# Side-chain swaps in a nanobody against a thiamine-binding domain protein

The target is a thiamine-binding protein domain-containing protein, possibly represented here by a single domain. Its site is a mainly helical surface with adjoining loops and a strand edge, mixing charged and hydrophobic side chains.

Target sequence: MNVVNISLQVLPVVEEEMIYPVVDKVIEYIKSTGVKYFVSPMETTMEGDIDILLDIVKKAQDICVKEGAKRVISIVKIDYKPDGVTIDEKMNKYISQ

Starting nanobody (VHH): QVQLVETGGGLVQPGGSLRLSCAASGFDFEYYAMGWARQVPGKGLEWVSYILMYGKAYYQDSVKGRFTISRDNAKSTVYLQMNSLKPEDTAVYYCATFKPVLPSDPRLGSWGQGTQVTVSS

The predicted pose of the binder on its target:
């Protein structure tokens, strides 16, 4: 099984002041799953098995609801290659190691 | 904090069945993959089965078709139905949180004290 990259941006329908606290809860959850991830200003990119990552996406929406959202719009991008895709092959040339 | 309490182990003859249960507390159970690992005498700890938050289950090849994992998120409980037990299934079975990245090589998080399963004539 080869890894994919999946980026996730959740757009919870909450009061303006609650947006970042709710997004922070989603990021903390992603961190707790143990997958490799990269937090960007607009989205978080995850790396792993596609079924495992899509399950994380589903739970991230439930977390938003638990935190008070009455509706969540999620933007998901999937980068797939048969041989696998890694965050490092995209980012290492831009980030000091 | 995180507590995982296994029950249902025991002595059974080859071909028999056992059902293990794991009661979880101290964390948001429904947000994590859960499952079972076992320590076979003379060998290291090996994962047996785990189940994702919405019910997708994975099995080690040696138990496929014989074991069935399930979870009840409302009760914060994970189960392992073990059928057609063999002497090589003899082990201490641990309930655990799982941190899979790929299906075949999941990492364990927290685990319980374990329950002994002995399969012997």

Both chains are numbered sequentially, without an antibody numbering scheme. All structures and binding effects are model predictions, and experiments might show otherwise. Every swap is in the nanobody, and each variant is compared with the template, the best design up to that point.

## CDR2 and the acidic patch

What does p.Leu52Arg do in CDR2?

Prediction: Binding is stronger, and this variant becomes the template. Leucine rests against target Ile52 and Asp55. Arginine still touches Ile52, forms a salt bridge with Asp55, and lies along target Asp51, hydrogen-bonding to its backbone. A long cationic side chain appears to suit this acidic patch, even though binder Lys56 loses its salt bridge to Asp51.

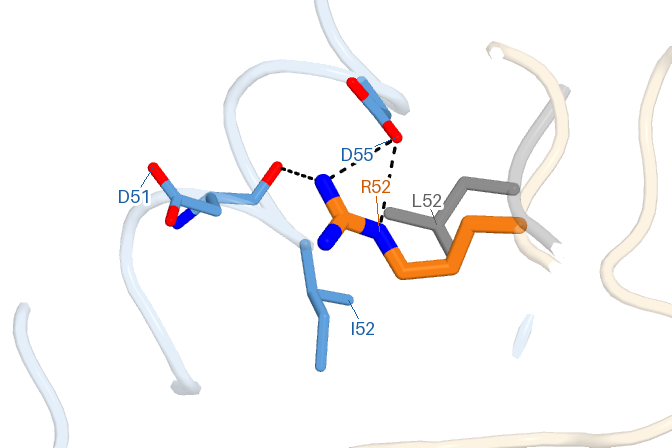
The p.Leu52Arg swap beside target Asp51, Ile52 and Asp55, with the old side chain gray, the new one orange and target residues blue. These views use one predicted model apiece and draw its polar contacts as dashes; some don't hold up in repeat predictions, and the text doesn't count them.

## The CDR1 and CDR3 flanks

How does p.Tyr31Asp fare in CDR1?

Prediction: It comes out far behind, with no reliable pose. Tyr31 nestles against target Tyr29, Lys59 and Ile63 and makes a backbone hydrogen bond to Tyr29. Small, charged aspartate probably cannot replace the ring's broad surface.

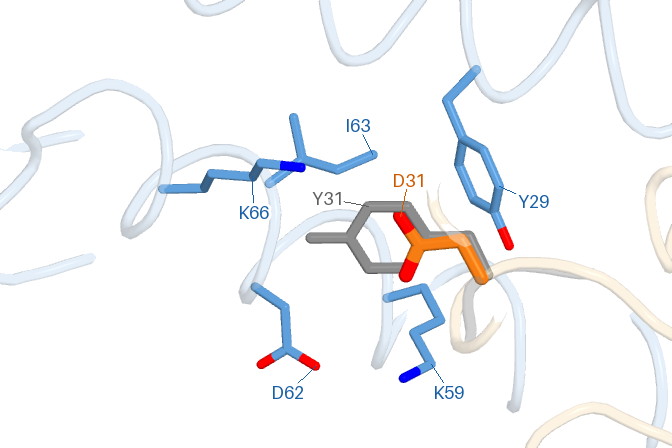
The p.Tyr31Asp swap, overlaid on the template's pose, near target Tyr29, Lys59 and Ile63.

What follows from p.Leu102Trp in CDR3?

Prediction: This is expected to be a much weaker binder. Leu102 fits against target Met1, Val3 and Asp49, whereas the tryptophan variant cannot be placed confidently. The indole may be too bulky here.

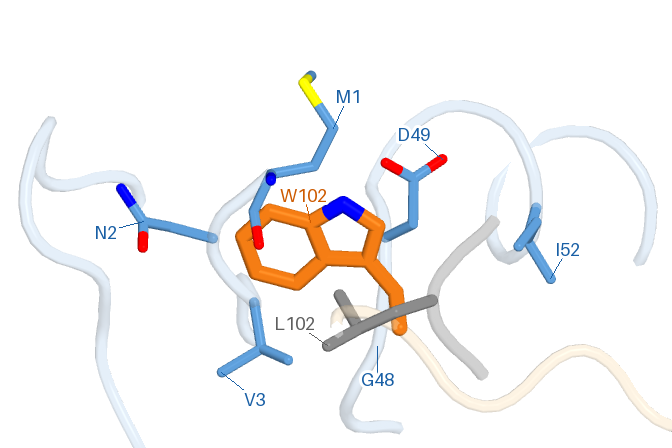
The p.Leu102Trp swap, overlaid on the template's pose, near target Met1, Val3 and Asp49.

What about p.Asp28Gln in CDR1 with p.Arg107Asn in CDR3?

Prediction: The pair scores far below the template, and its pose is uncertain. Neutral glutamine cannot keep Asp28's salt bridge to target Lys66, while Arg107 has no steady contact to lose. The missing charge is a plausible cause, but neither swap is tested alone.

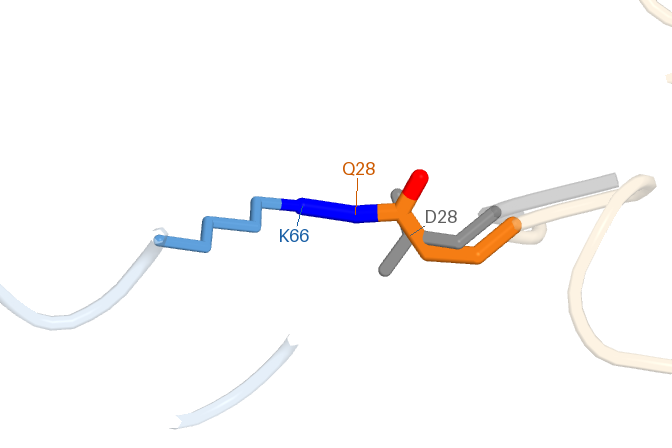
The p.Asp28Gln swap beside target Lys66.

How does p.Tyr31Asp combine with p.Pro100Val in CDR3?

Prediction: Binding is much weaker. Valine touches target Ile52, as proline does. Asp31 gains a salt bridge to target Lys59, and binder Tyr54 a hydrogen bond to target Asp62. These apparently cannot offset losing the ring's packing, binder Asp28's bridge to target Lys66, and binder Leu102's contact with target Met1.

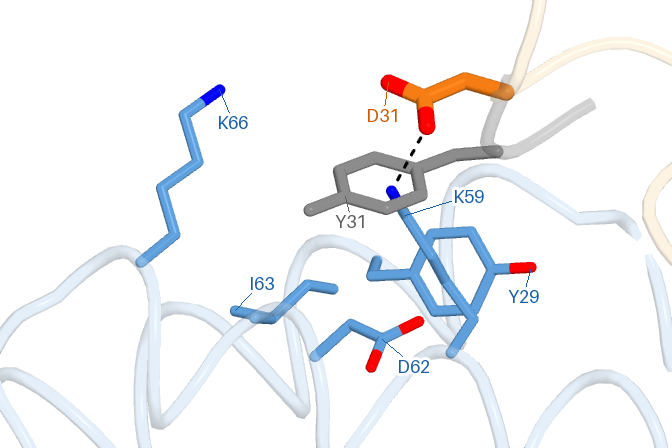
The p.Tyr31Asp swap among target Tyr29, Lys59 and Ile63.

And p.Tyr31Asp with p.Gly109Asn in CDR3?

Prediction: The variant lands far behind, without a dependable pose. Gly109 has no steady target contact, and removing Tyr31's ring could alone account for the result.

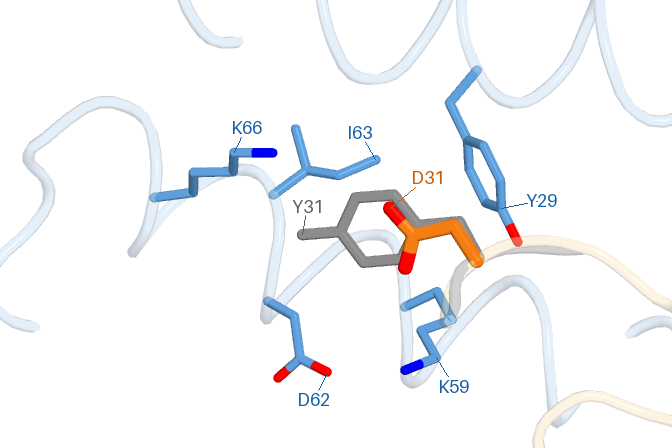
The p.Tyr31Asp swap, superposed on the template's pose, near target Tyr29, Lys59 and Ile63.

## In and around the central loops

What comes of p.Ala33Pro in CDR1 with p.Ala57Thr in CDR2?

Prediction: The pair comes out ahead and both swaps enter the template. Neither position steadily touches the target before or after, and binder Arg52 loses its packing on target Ile52, so contacts do not explain the gain. Loop shape might contribute, but neither swap can be credited individually.

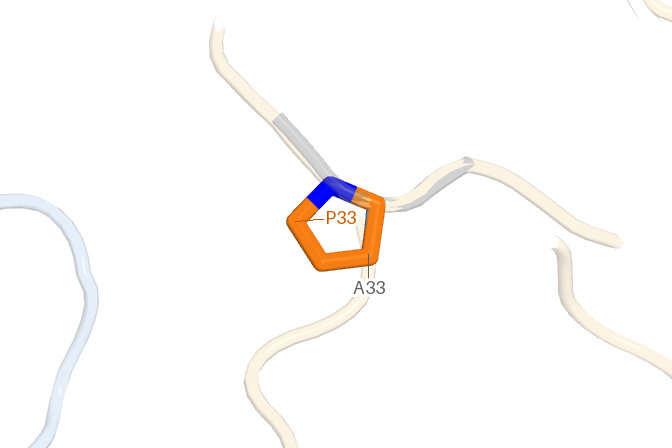
The p.Ala33Pro swap, with no target residue near enough to draw.

How does p.Tyr31Ser fare alongside p.Ser104Gln in CDR3?

Prediction: Binding is far weaker, and no trustworthy pose emerges. Serine keeps a hydroxyl but lacks the ring that covers target Tyr29 and Ile63. That seems the likelier cause, since Ser104 makes no steady contact.

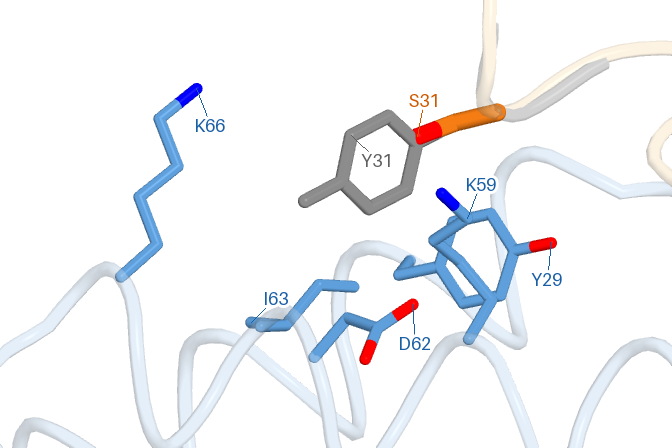
The p.Tyr31Ser swap near target Tyr29, Lys59 and Ile63.

What happens with p.Met53Leu in CDR2 and p.Pro100Val in CDR3?

Prediction: This variant scores above the template and replaces it. Leucine keeps methionine's packing on target Asp55 and Lys59, and valine keeps proline's on target Ile52. Binder Arg52 regains Ile52, binder Tyr54 trades packing on Lys59 for a hydrogen bond to its backbone, and binder Glu30 loses its backbone bond to Lys59. The fit may be subtly better, though the swaps' shares are unknown.

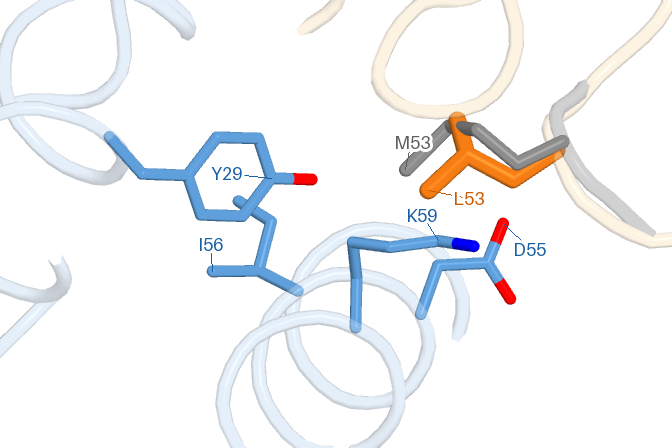
The p.Met53Leu swap near target Tyr29, Asp55, Ile56 and Lys59.

What is the effect of p.Glu30Gln in CDR1 plus p.Tyr54Trp in CDR2?

Prediction: A much weaker binder is expected, with an unresolved pose. Glu30 only grazes target Lys59, whereas Tyr54 lies against target Asp55 and Lys58 and bonds to Lys59's backbone. The larger ring may fit poorly, although the lost charge could also matter.

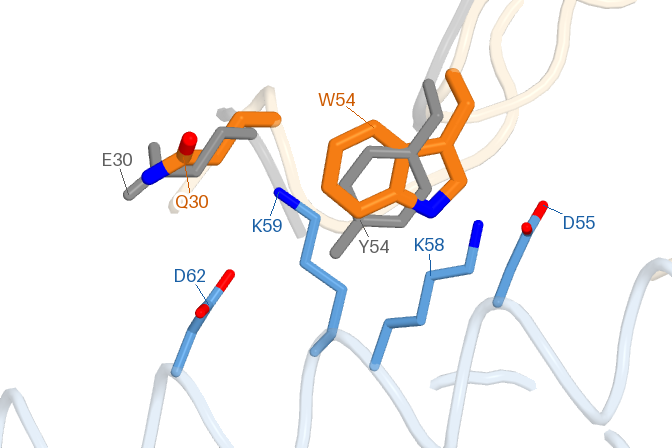
The p.Tyr54Trp and p.Glu30Gln swaps near target Asp55, Lys58, Lys59 and Asp62.

How do p.Tyr31Ile and p.Tyr54Arg fare together?

Prediction: They fall far behind, leaving no convincing pose. Both rings leave the target's helical face. Isoleucine is hydrophobic but not flat, and arginine may be repelled by target Lys58 and Lys59. Either could be responsible.

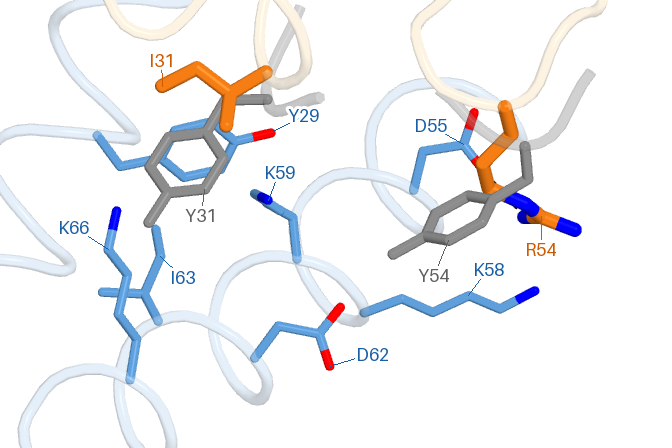
The p.Tyr31Ile and p.Tyr54Arg swaps near target Tyr29, Lys58, Lys59 and Ile63.

## CDR3 and the helical face

What do p.Lys99Asn and p.Val100Phe do in CDR3?

Prediction: Binding is much weaker. Lys99 leans on target Thr33, but shorter asparagine only brushes Ser32 and Thr33. Phenylalanine keeps valine's contact with target Ile52, yet binder Arg52 loses that residue, binder Val101 loses target Val35, and binder Tyr54 reverts from hydrogen bonding to packing at target Lys59. Lost reach, added bulk or both may unsettle the loop.

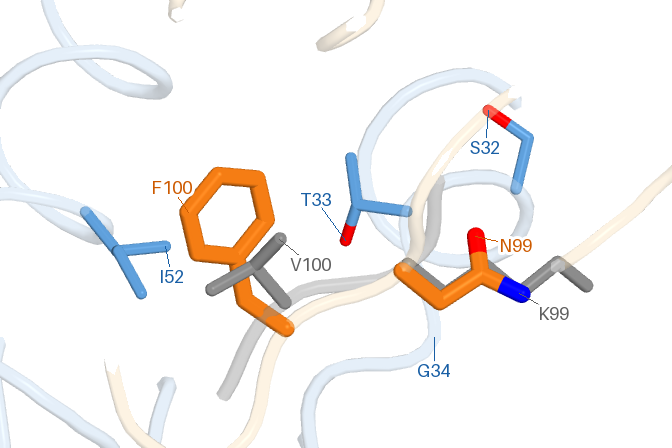
The p.Val100Phe and p.Lys99Asn swaps near target Ser32, Thr33 and Ile52.

Where does p.Leu53Ile in CDR2 rank?

Prediction: It is about level with the template, which stays. Both isomers pack against target Asp55 and Lys59, suggesting that branching matters little here.

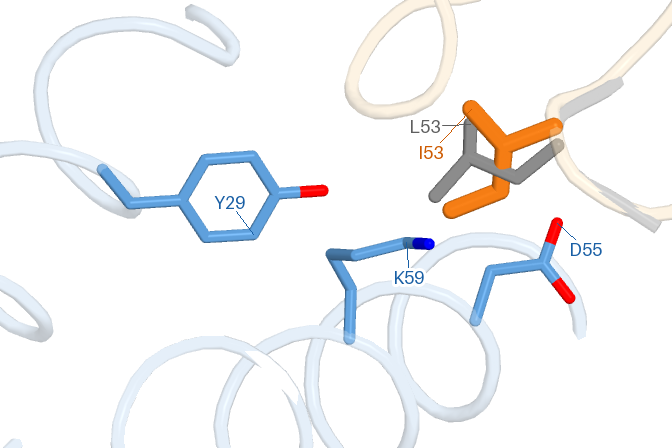
The p.Leu53Ile swap near target Tyr29, Asp55 and Lys59.

What about p.Tyr54Phe in CDR2 with p.Leu102Ser in CDR3?

Prediction: The variant scores far below the template. Phenylalanine retains packing on target Asp55 and Lys58 but, lacking a hydroxyl, drops the bond to Lys59's backbone. Serine scarcely reaches target Met1 and gives up leucine's contact with Val3. Both losses may contribute.

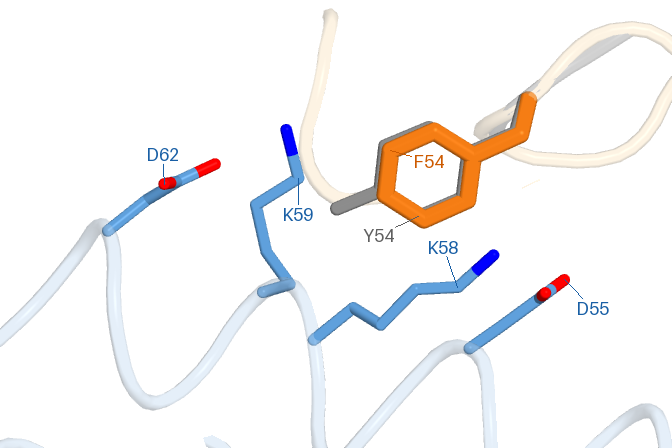
The p.Tyr54Phe swap beside target Asp55, Lys58 and Lys59.

How does p.Tyr31Thr fare with the reversion p.Arg52Leu?

Prediction: It is expected to be a far weaker binder. Threonine touches target Tyr29 and Lys59 but loses Ile63 and the backbone bond. Leucine keeps only target Ile52, surrendering arginine's polar links to Asp51 and Asp55. Binder Lys56 recovers its bridge to target Asp51, but binder Tyr32 and Lys99 lose packing on target Tyr29 and Thr33, respectively. Both swaps plausibly cost something.

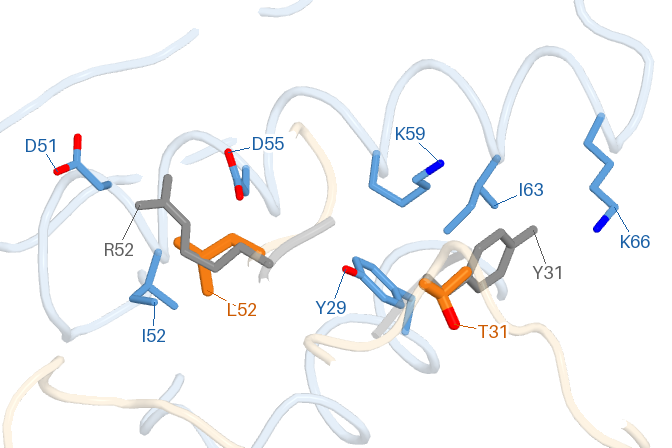
The p.Tyr31Thr and p.Arg52Leu swaps near target Tyr29, Asp51, Ile52, Asp55 and Lys59.

What does p.Tyr31Phe do in CDR1?

Prediction: Binding is essentially unchanged, and the template keeps tyrosine. Phenylalanine preserves the contacts with target Tyr29, Lys59 and Ile63 and adds Asp62. Binder Glu30 now sits near the like-charged Asp62, and binder Tyr54 exchanges its bond to Lys59 for packing. The ring at position 31 seems to matter more than the hydroxyl.

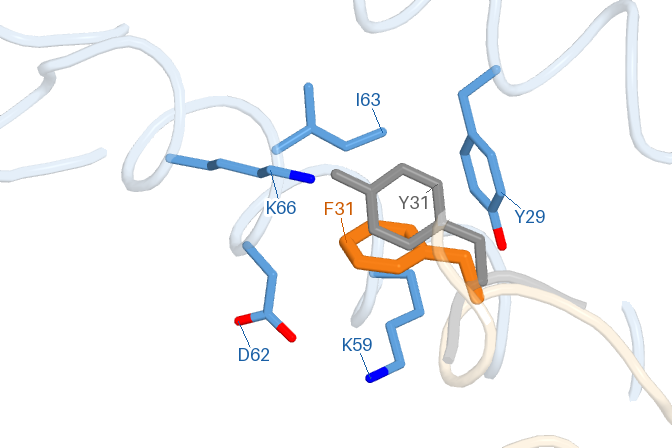
The p.Tyr31Phe swap among target Tyr29, Lys59, Asp62 and Ile63.

What results from p.Lys99Asn with p.Val100Ala in CDR3?

Prediction: The pair comes out far behind, with no credible pose. Shortening both side chains probably weakens their packing on target Thr33 and Ile52. Both variants containing Asn99 fare poorly, but each also changes position 100, so the cause remains open.

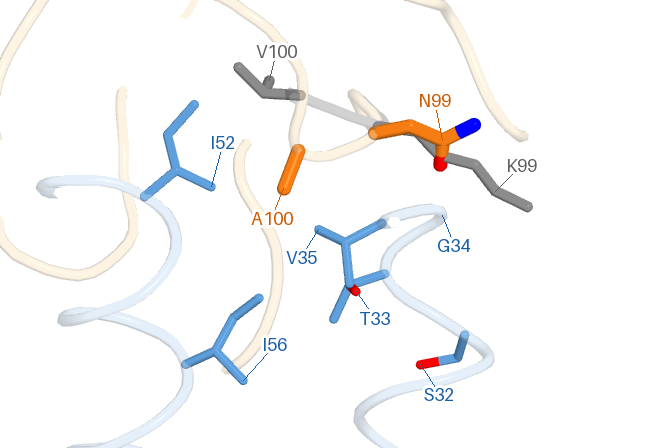
The p.Val100Ala and p.Lys99Asn swaps near target Thr33, Val35 and Ile52.

## The whole interface

The best design carries p.Ala33Pro, p.Leu52Arg, p.Met53Leu, p.Ala57Thr and p.Pro100Val. Its predicted binding is far stronger than the starting nanobody's, and its interface is modelled confidently.

Final sequence: QVQLVETGGGLVQPGGSLRLSCAASGFDFEYYPMGWARQVPGKGLEWVSYIRLYGKTYYQDSVKGRFTISRDNAKSTVYLQMNSLKPEDTAVYYCATFKVVLPSDPRLGSWGQGTQVTVSS

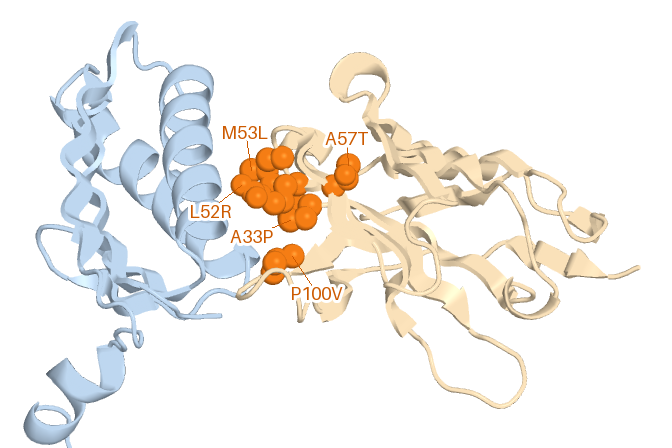
The final complex, with the target pale blue, the binder pale orange and side chains that differ from the start as orange spheres.

The predictions favor an aromatic ring, tyrosine or phenylalanine, at binder position 31, against target Tyr29, Lys59 and Ile63. They favor arginine at 52, facing target Asp51 and Asp55, and accept leucine or isoleucine at 53. Medium-sized aliphatic side chains appear to suit 100 and 102, over target Ile52 and the Met1–Val3 patch.

Binder Asp28, Tyr54 and Lys99 look worth keeping, and Pro33 and Thr57 worth including, though all are tested only in pairs. Binder Tyr32, Val101 and Pro103 also contact the target but are never varied. The predictions argue against removing the ring at 31, even in exchange for a salt bridge, and against tryptophan at 102. More tentatively, they disfavor serine at 102 and phenylalanine or alanine at 100.